Side-chain swaps in a nanobody against barrier-to-autointegration factor B-like

The target is barrier-to-autointegration factor B-like, from Bilateria.

Target sequence: MSSTSQKHRDFMAEPMGDKPVRCLAGIGDALGKKLEDKGFDKTYVVLGQFLVLKKDEELFREWLKDVCGANIKQARDCFGCLKEWCDAFL

Starting nanobody, numbered sequentially along the chain: QLQLVESGGGLVQAGGSLRLSCTASGSTSFMGWFRQGPGKEREFVASIIISIGEIYYVDSVKGRFTISRDNAKNTLYLQMNSLKSEDTAVYYCAAIARYSSGLYLHWGKGTRVTVSS

All structures and outcomes here are computed predictions rather than measurements, and real binding may differ.

1. The first mutant carries S29I and is predicted to be strongly deleterious relative to the template, the best design so far, which is initially the starting nanobody. S29, in the binder's first variable loop, rests against the target's last residue, L90. Isoleucine might seem a natural partner for leucine, but no reliable complex emerges, perhaps because its branched side chain fits poorly.

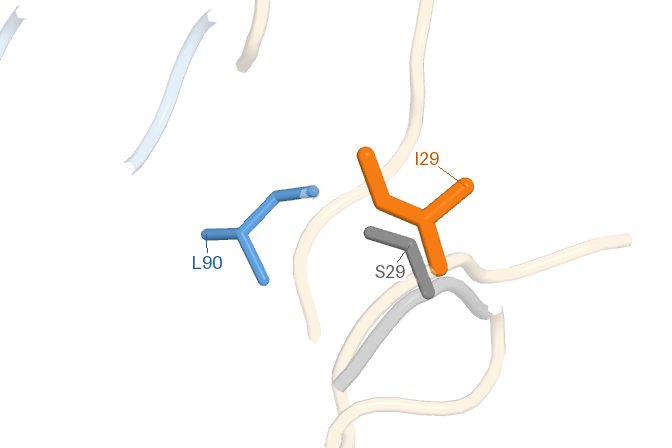
S29I beside target L90, with the old side chain gray, the new one orange and the target residue blue. Throughout, dashed lines are the polar contacts of just the one model drawn; only those that persist from model to model count as bonds in the text.

2. With E54Q+L103S+L105S, predicted affinity falls sharply. In the template, E54 touches target P15 and hydrogen-bonds to the backbone of target G17, while the third-loop leucines cover target C86, L90 and L51. The mutant cannot be placed with confidence. Lost hydrophobic surface is a plausible cause, though the swaps cannot be separated.

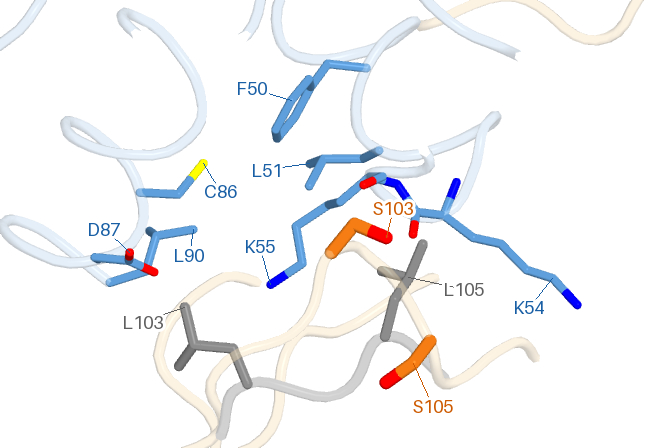
L103S+L105S overlaid on the template's pose, near target L51, C86 and L90.

3. E54S alone makes the modelled interaction much weaker, leaving the binding position uncertain. Serine is probably too short to replace glutamate against the target loop that holds P15 and G17.

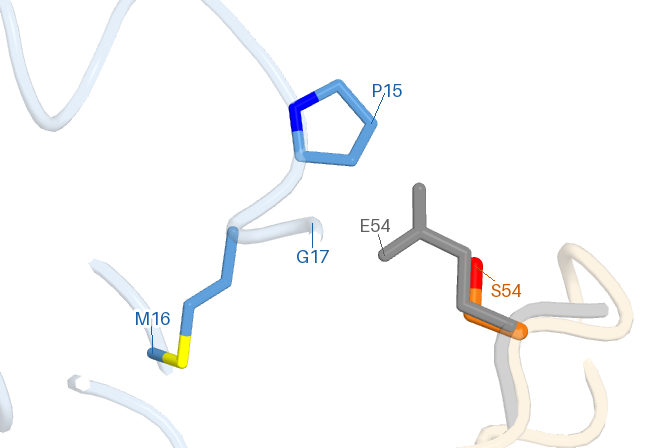
E54S overlaid on the template's pose, beside target P15, M16 and G17.

4. S51F+I52W+R98K is predicted to be highly deleterious. The template's S51 and R98 hydrogen-bond to the backbone of target F89 and L90 respectively, and its I52 nestles among target P15, W85 and F89. No convincing arrangement survives. The aromatic rings may crowd this corner, or lysine may replace arginine poorly.

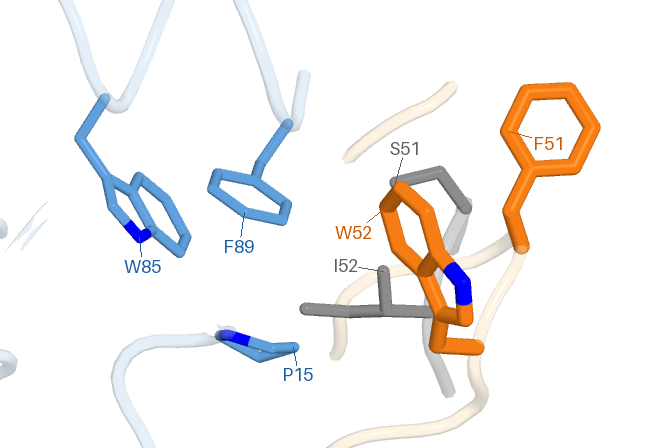
S51F+I52W overlaid on the template's pose, with target P15, W85 and F89.

5. Next comes I49W+Y56I+I96V, and predicted affinity drops steeply. Binder I49 normally meets target W85 and L90, Y56 lies against target G17 and Y44, and I96 touches target L51. Reshaping all three may spoil the hydrophobic fit, but the resulting complex is too uncertain to show how.

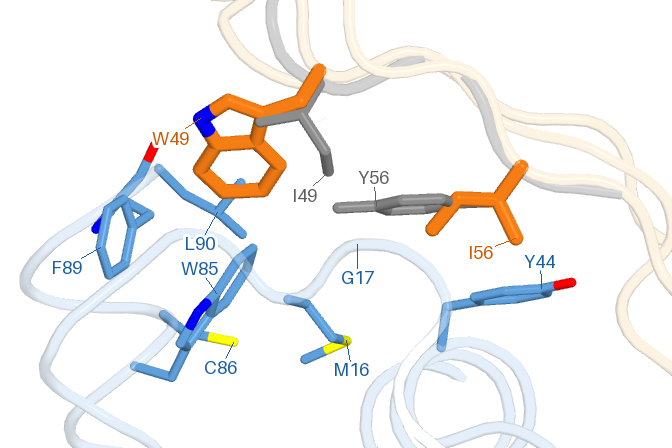
I49W+Y56I overlaid on the template's pose, near target G17, Y44, W85 and L90.

6. The modelled interaction gets far weaker with S29K. Lysine replaces the serine next to target L90, and the nanobody has no dependable placement. A charged and a hydrophobic replacement fare alike, which suggests that serine's small size or its hydroxyl matters.

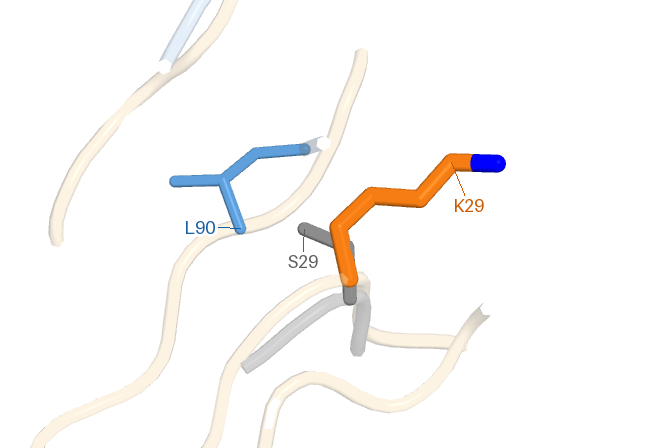
S29K next to target L90.

7. S51R, in the binder's second loop, is predicted to be beneficial. Serine's hydrogen bond to the backbone of target F89 gives way to one with the backbone of target A88, and arginine also leans on F89. A long, positive donor plausibly suits the exposed carbonyls at this helix end. This mutant becomes the template.

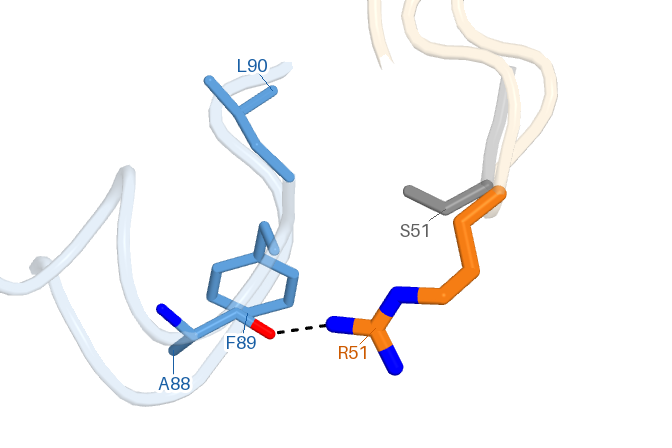
S51R with target A88, F89 and L90.

8. Predicted affinity rises with Y99R. Neither residue at this third-loop position holds a steady contact with the target, so the effect seems indirect. Binder R51 trades its contact with target F89 for a hydrogen bond to the backbone of target L90, which may contribute. Y99R is carried forward.

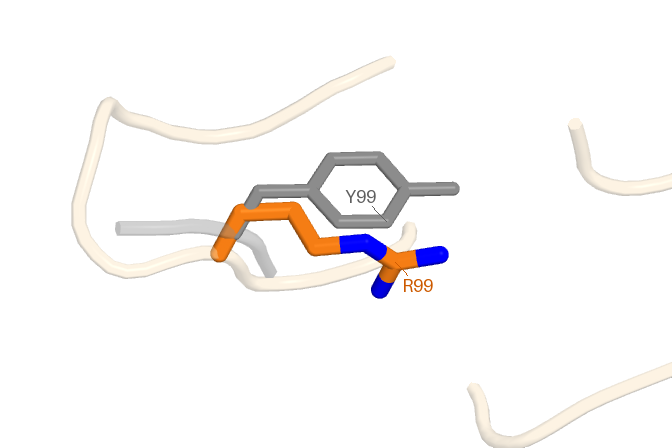
Y99R, with no target residue near enough to draw.

9. For I49V+I52S+L105D, the modelled interaction is much weaker. The two isoleucines being shortened together cover target P15, W85, F89 and L90, and aspartate puts a charge where leucine meets target L51. Any of these could be costly, and there is no trustworthy structure to distinguish them.

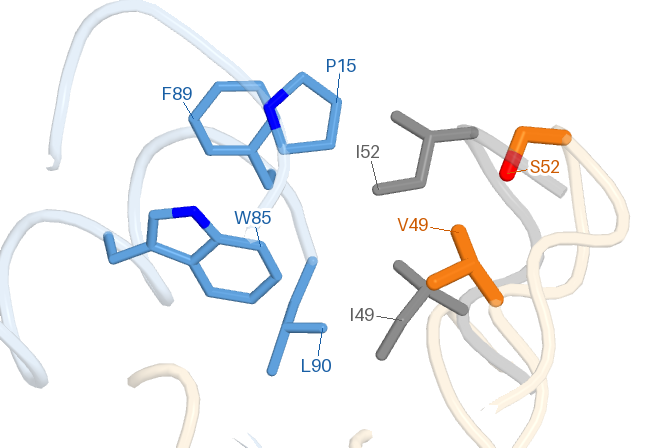
I49V+I52S overlaid on the template's pose, with target P15, W85, F89 and L90.

10. L105D by itself is predicted to be strongly deleterious. The swap removes a hydrophobic partner of target L51, and the nanobody no longer settles into a clear position. In this template, aspartate apparently cannot make up for that loss.

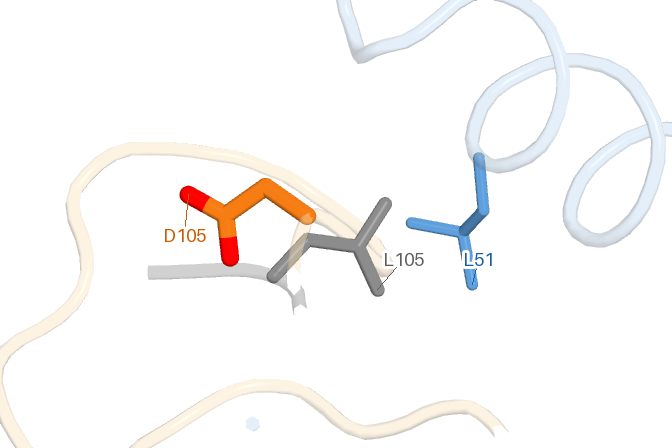
L105D overlaid on the template's pose, beside target L51.

11. With S101G, predicted affinity falls. Neither serine nor glycine touches the target consistently, so contacts do not explain the result. Glycine may make the binder's third loop too flexible.

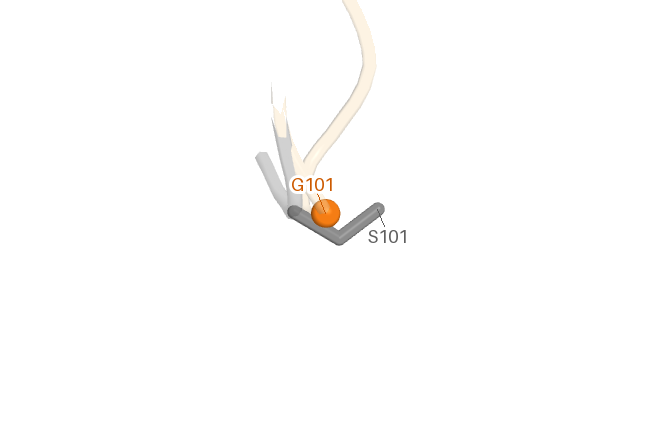
S101G, with no target residue within drawing range.

12. R51S restores the original serine, and the modelled interaction gets far weaker. The hydrogen bonds to the backbone of target A88 and L90 disappear, and the nanobody shifts. Serine does not recover its earlier bond to target F89. Since this mutant differs from the start only by Y99R, the benefit of that swap may depend on binder R51.

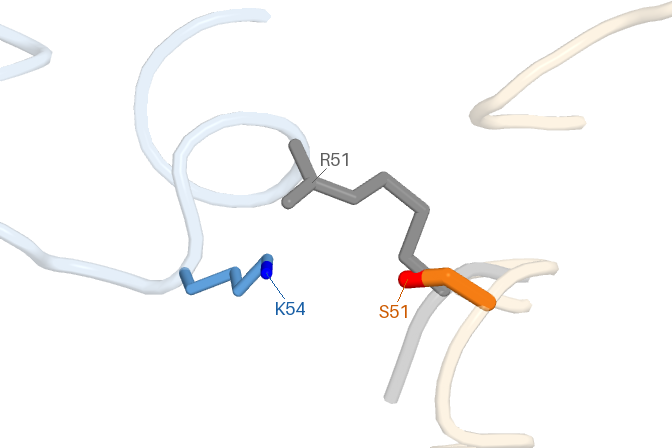
R51S, with the old binder overlaid on the new pose and target K54 drawn.

13. S29L+L103E+L105H brings a large fall in predicted affinity. Binder L29 still touches target L90. E103 forms a salt bridge with target K55, but gives up leucine's contacts with target C86 and L90 and a backbone hydrogen bond to K55. H105 lies against target K54 and K55 instead of L51. Elsewhere, binder F30, F34 and R42 lose contacts, although R51 regains target F89. The new charge pair seems insufficient to repay the lost packing.

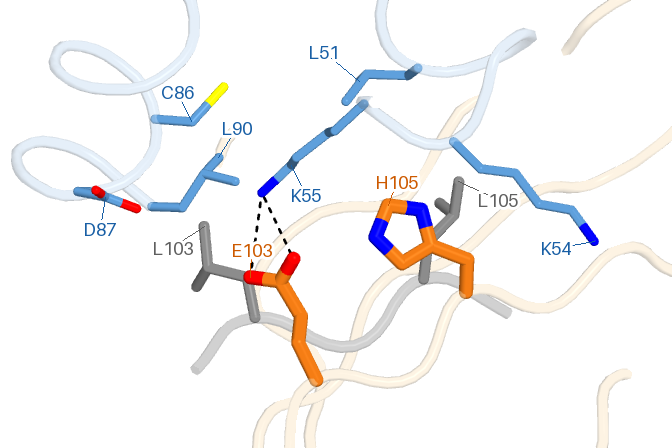
L103E+L105H among target L51, K54, K55, C86 and L90.

14. G102E+Y104H+L105D is predicted to be beneficial. Binder D105 exchanges leucine's contact with target L51 for a salt bridge with target K55, while binder L103 loses its backbone hydrogen bond to that lysine. Binder positions 102 and 104 make no lasting target contact before or after. Yet L105D alone is strongly deleterious in the predictions, so one or both neighbors may help the loop present the aspartate. All three swaps enter the template.

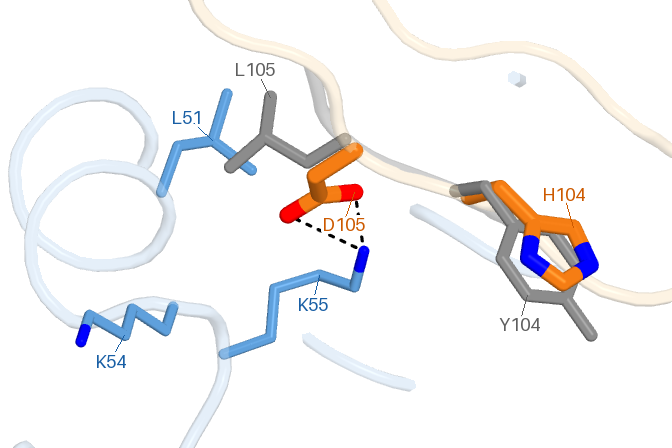
Y104H+L105D with target L51, K54 and K55.

15. The modelled interaction weakens with S29N+S101G+D105L. Binder N29 keeps the contact with target L90. L105 returns to target L51 at the expense of the salt bridge, and the backbone of binder L103 bonds to target K55 again. Because S101G is already unfavorable alone in an earlier template, the missing salt bridge need not be the whole explanation.

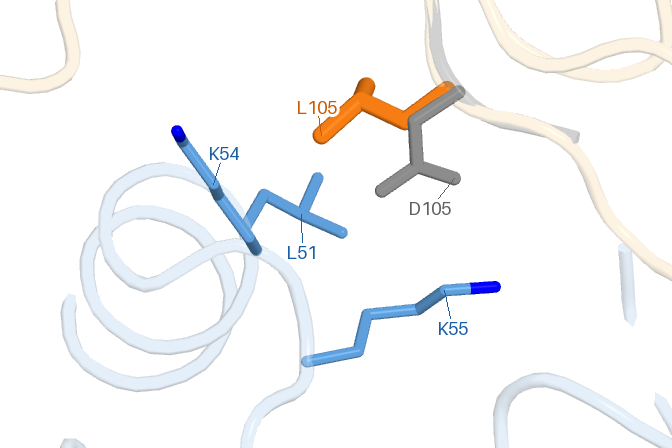
D105L with target L51, K54 and K55.

16. Predicted affinity falls a long way with E54W+Y56V+R98N. In the template, E54 holds target P15 and G17, Y56 rests on target Y44, and R98 hydrogen-bonds to the backbone of target D87 and L90. The mutant yields no credible binding geometry, possibly because it disturbs all three anchors together.

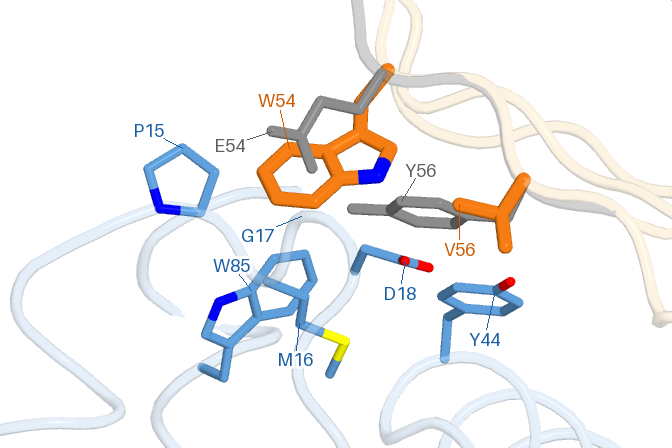
E54W+Y56V overlaid on the template's pose, near target P15, G17 and Y44.

17. I49L+I52V+E54D is predicted to be severely deleterious. Binder L49 keeps target W85 but loses L90, V52 has no stable contact with target P15, W85 or F89, and D54 only grazes target P15 and G17, without the hydrogen bond. New contacts from binder Y56 to the backbone of target G17, and from D105 to target K55, do not compensate. Each swap preserves chemical character, so length and shape appear to matter here.

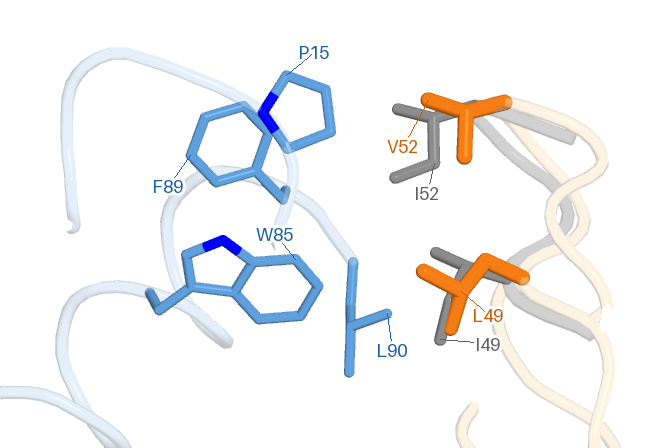
I49L+I52V with target P15, W85, F89 and L90.

The best design overall is mutant 14, which carries S51R+Y99R+G102E+Y104H+L105D. Its interface is predicted with confidence, and its modelled interaction is much stronger than that of the starting nanobody.

Final sequence: QLQLVESGGGLVQAGGSLRLSCTASGSTSFMGWFRQGPGKEREFVASIIIRIGEIYYVDSVKGRFTISRDNAKNTLYLQMNSLKSEDTAVYYCAAIARRSSELHDHWGKGTRVTVSS

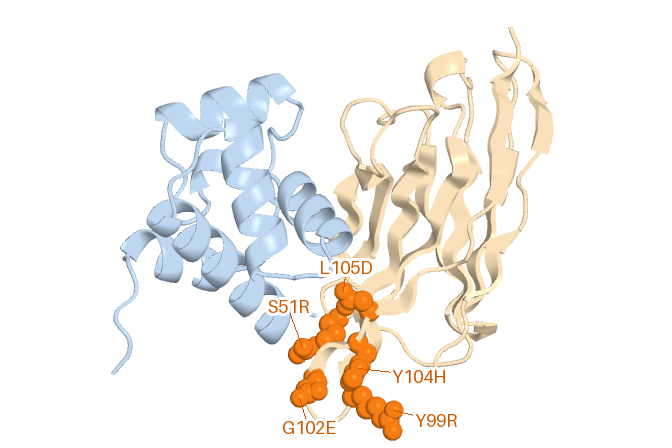
The whole final complex, with the target pale blue, the binder pale orange and side chains that differ from the start as orange spheres.

The predictions favor a binder that covers two hydrophobic areas of this target. Binder I49, I52 and L103 fit the patch formed by target P15, W85, C86, F89 and L90. These aliphatic side chains appear worth keeping, although they are only ever swapped in combinations. Binder F30, F34, F44, Y56, I96 and W107 cover the target helix bearing Y44, G48, L51 and V52. The case for these mostly aromatic residues rests largely on their modelled contacts.

Around those areas, the predictions favor long polar side chains that reach the target's backbone: arginines at binder positions 51 and 98 for the target's C-terminal end, and glutamate at 54 for target G17. Single swaps support R51 and E54, as well as R99, which seems to help indirectly. Aspartate at binder position 105 pairs with target K55, but is favored only in the mutant that also carries E102 and H104.

On the binder, the predictions argue against bulky replacements for S29, glycine at 101, shorter side chains at 51 or 54, and giving up the hydrophobic fit of I49, I52 and L103.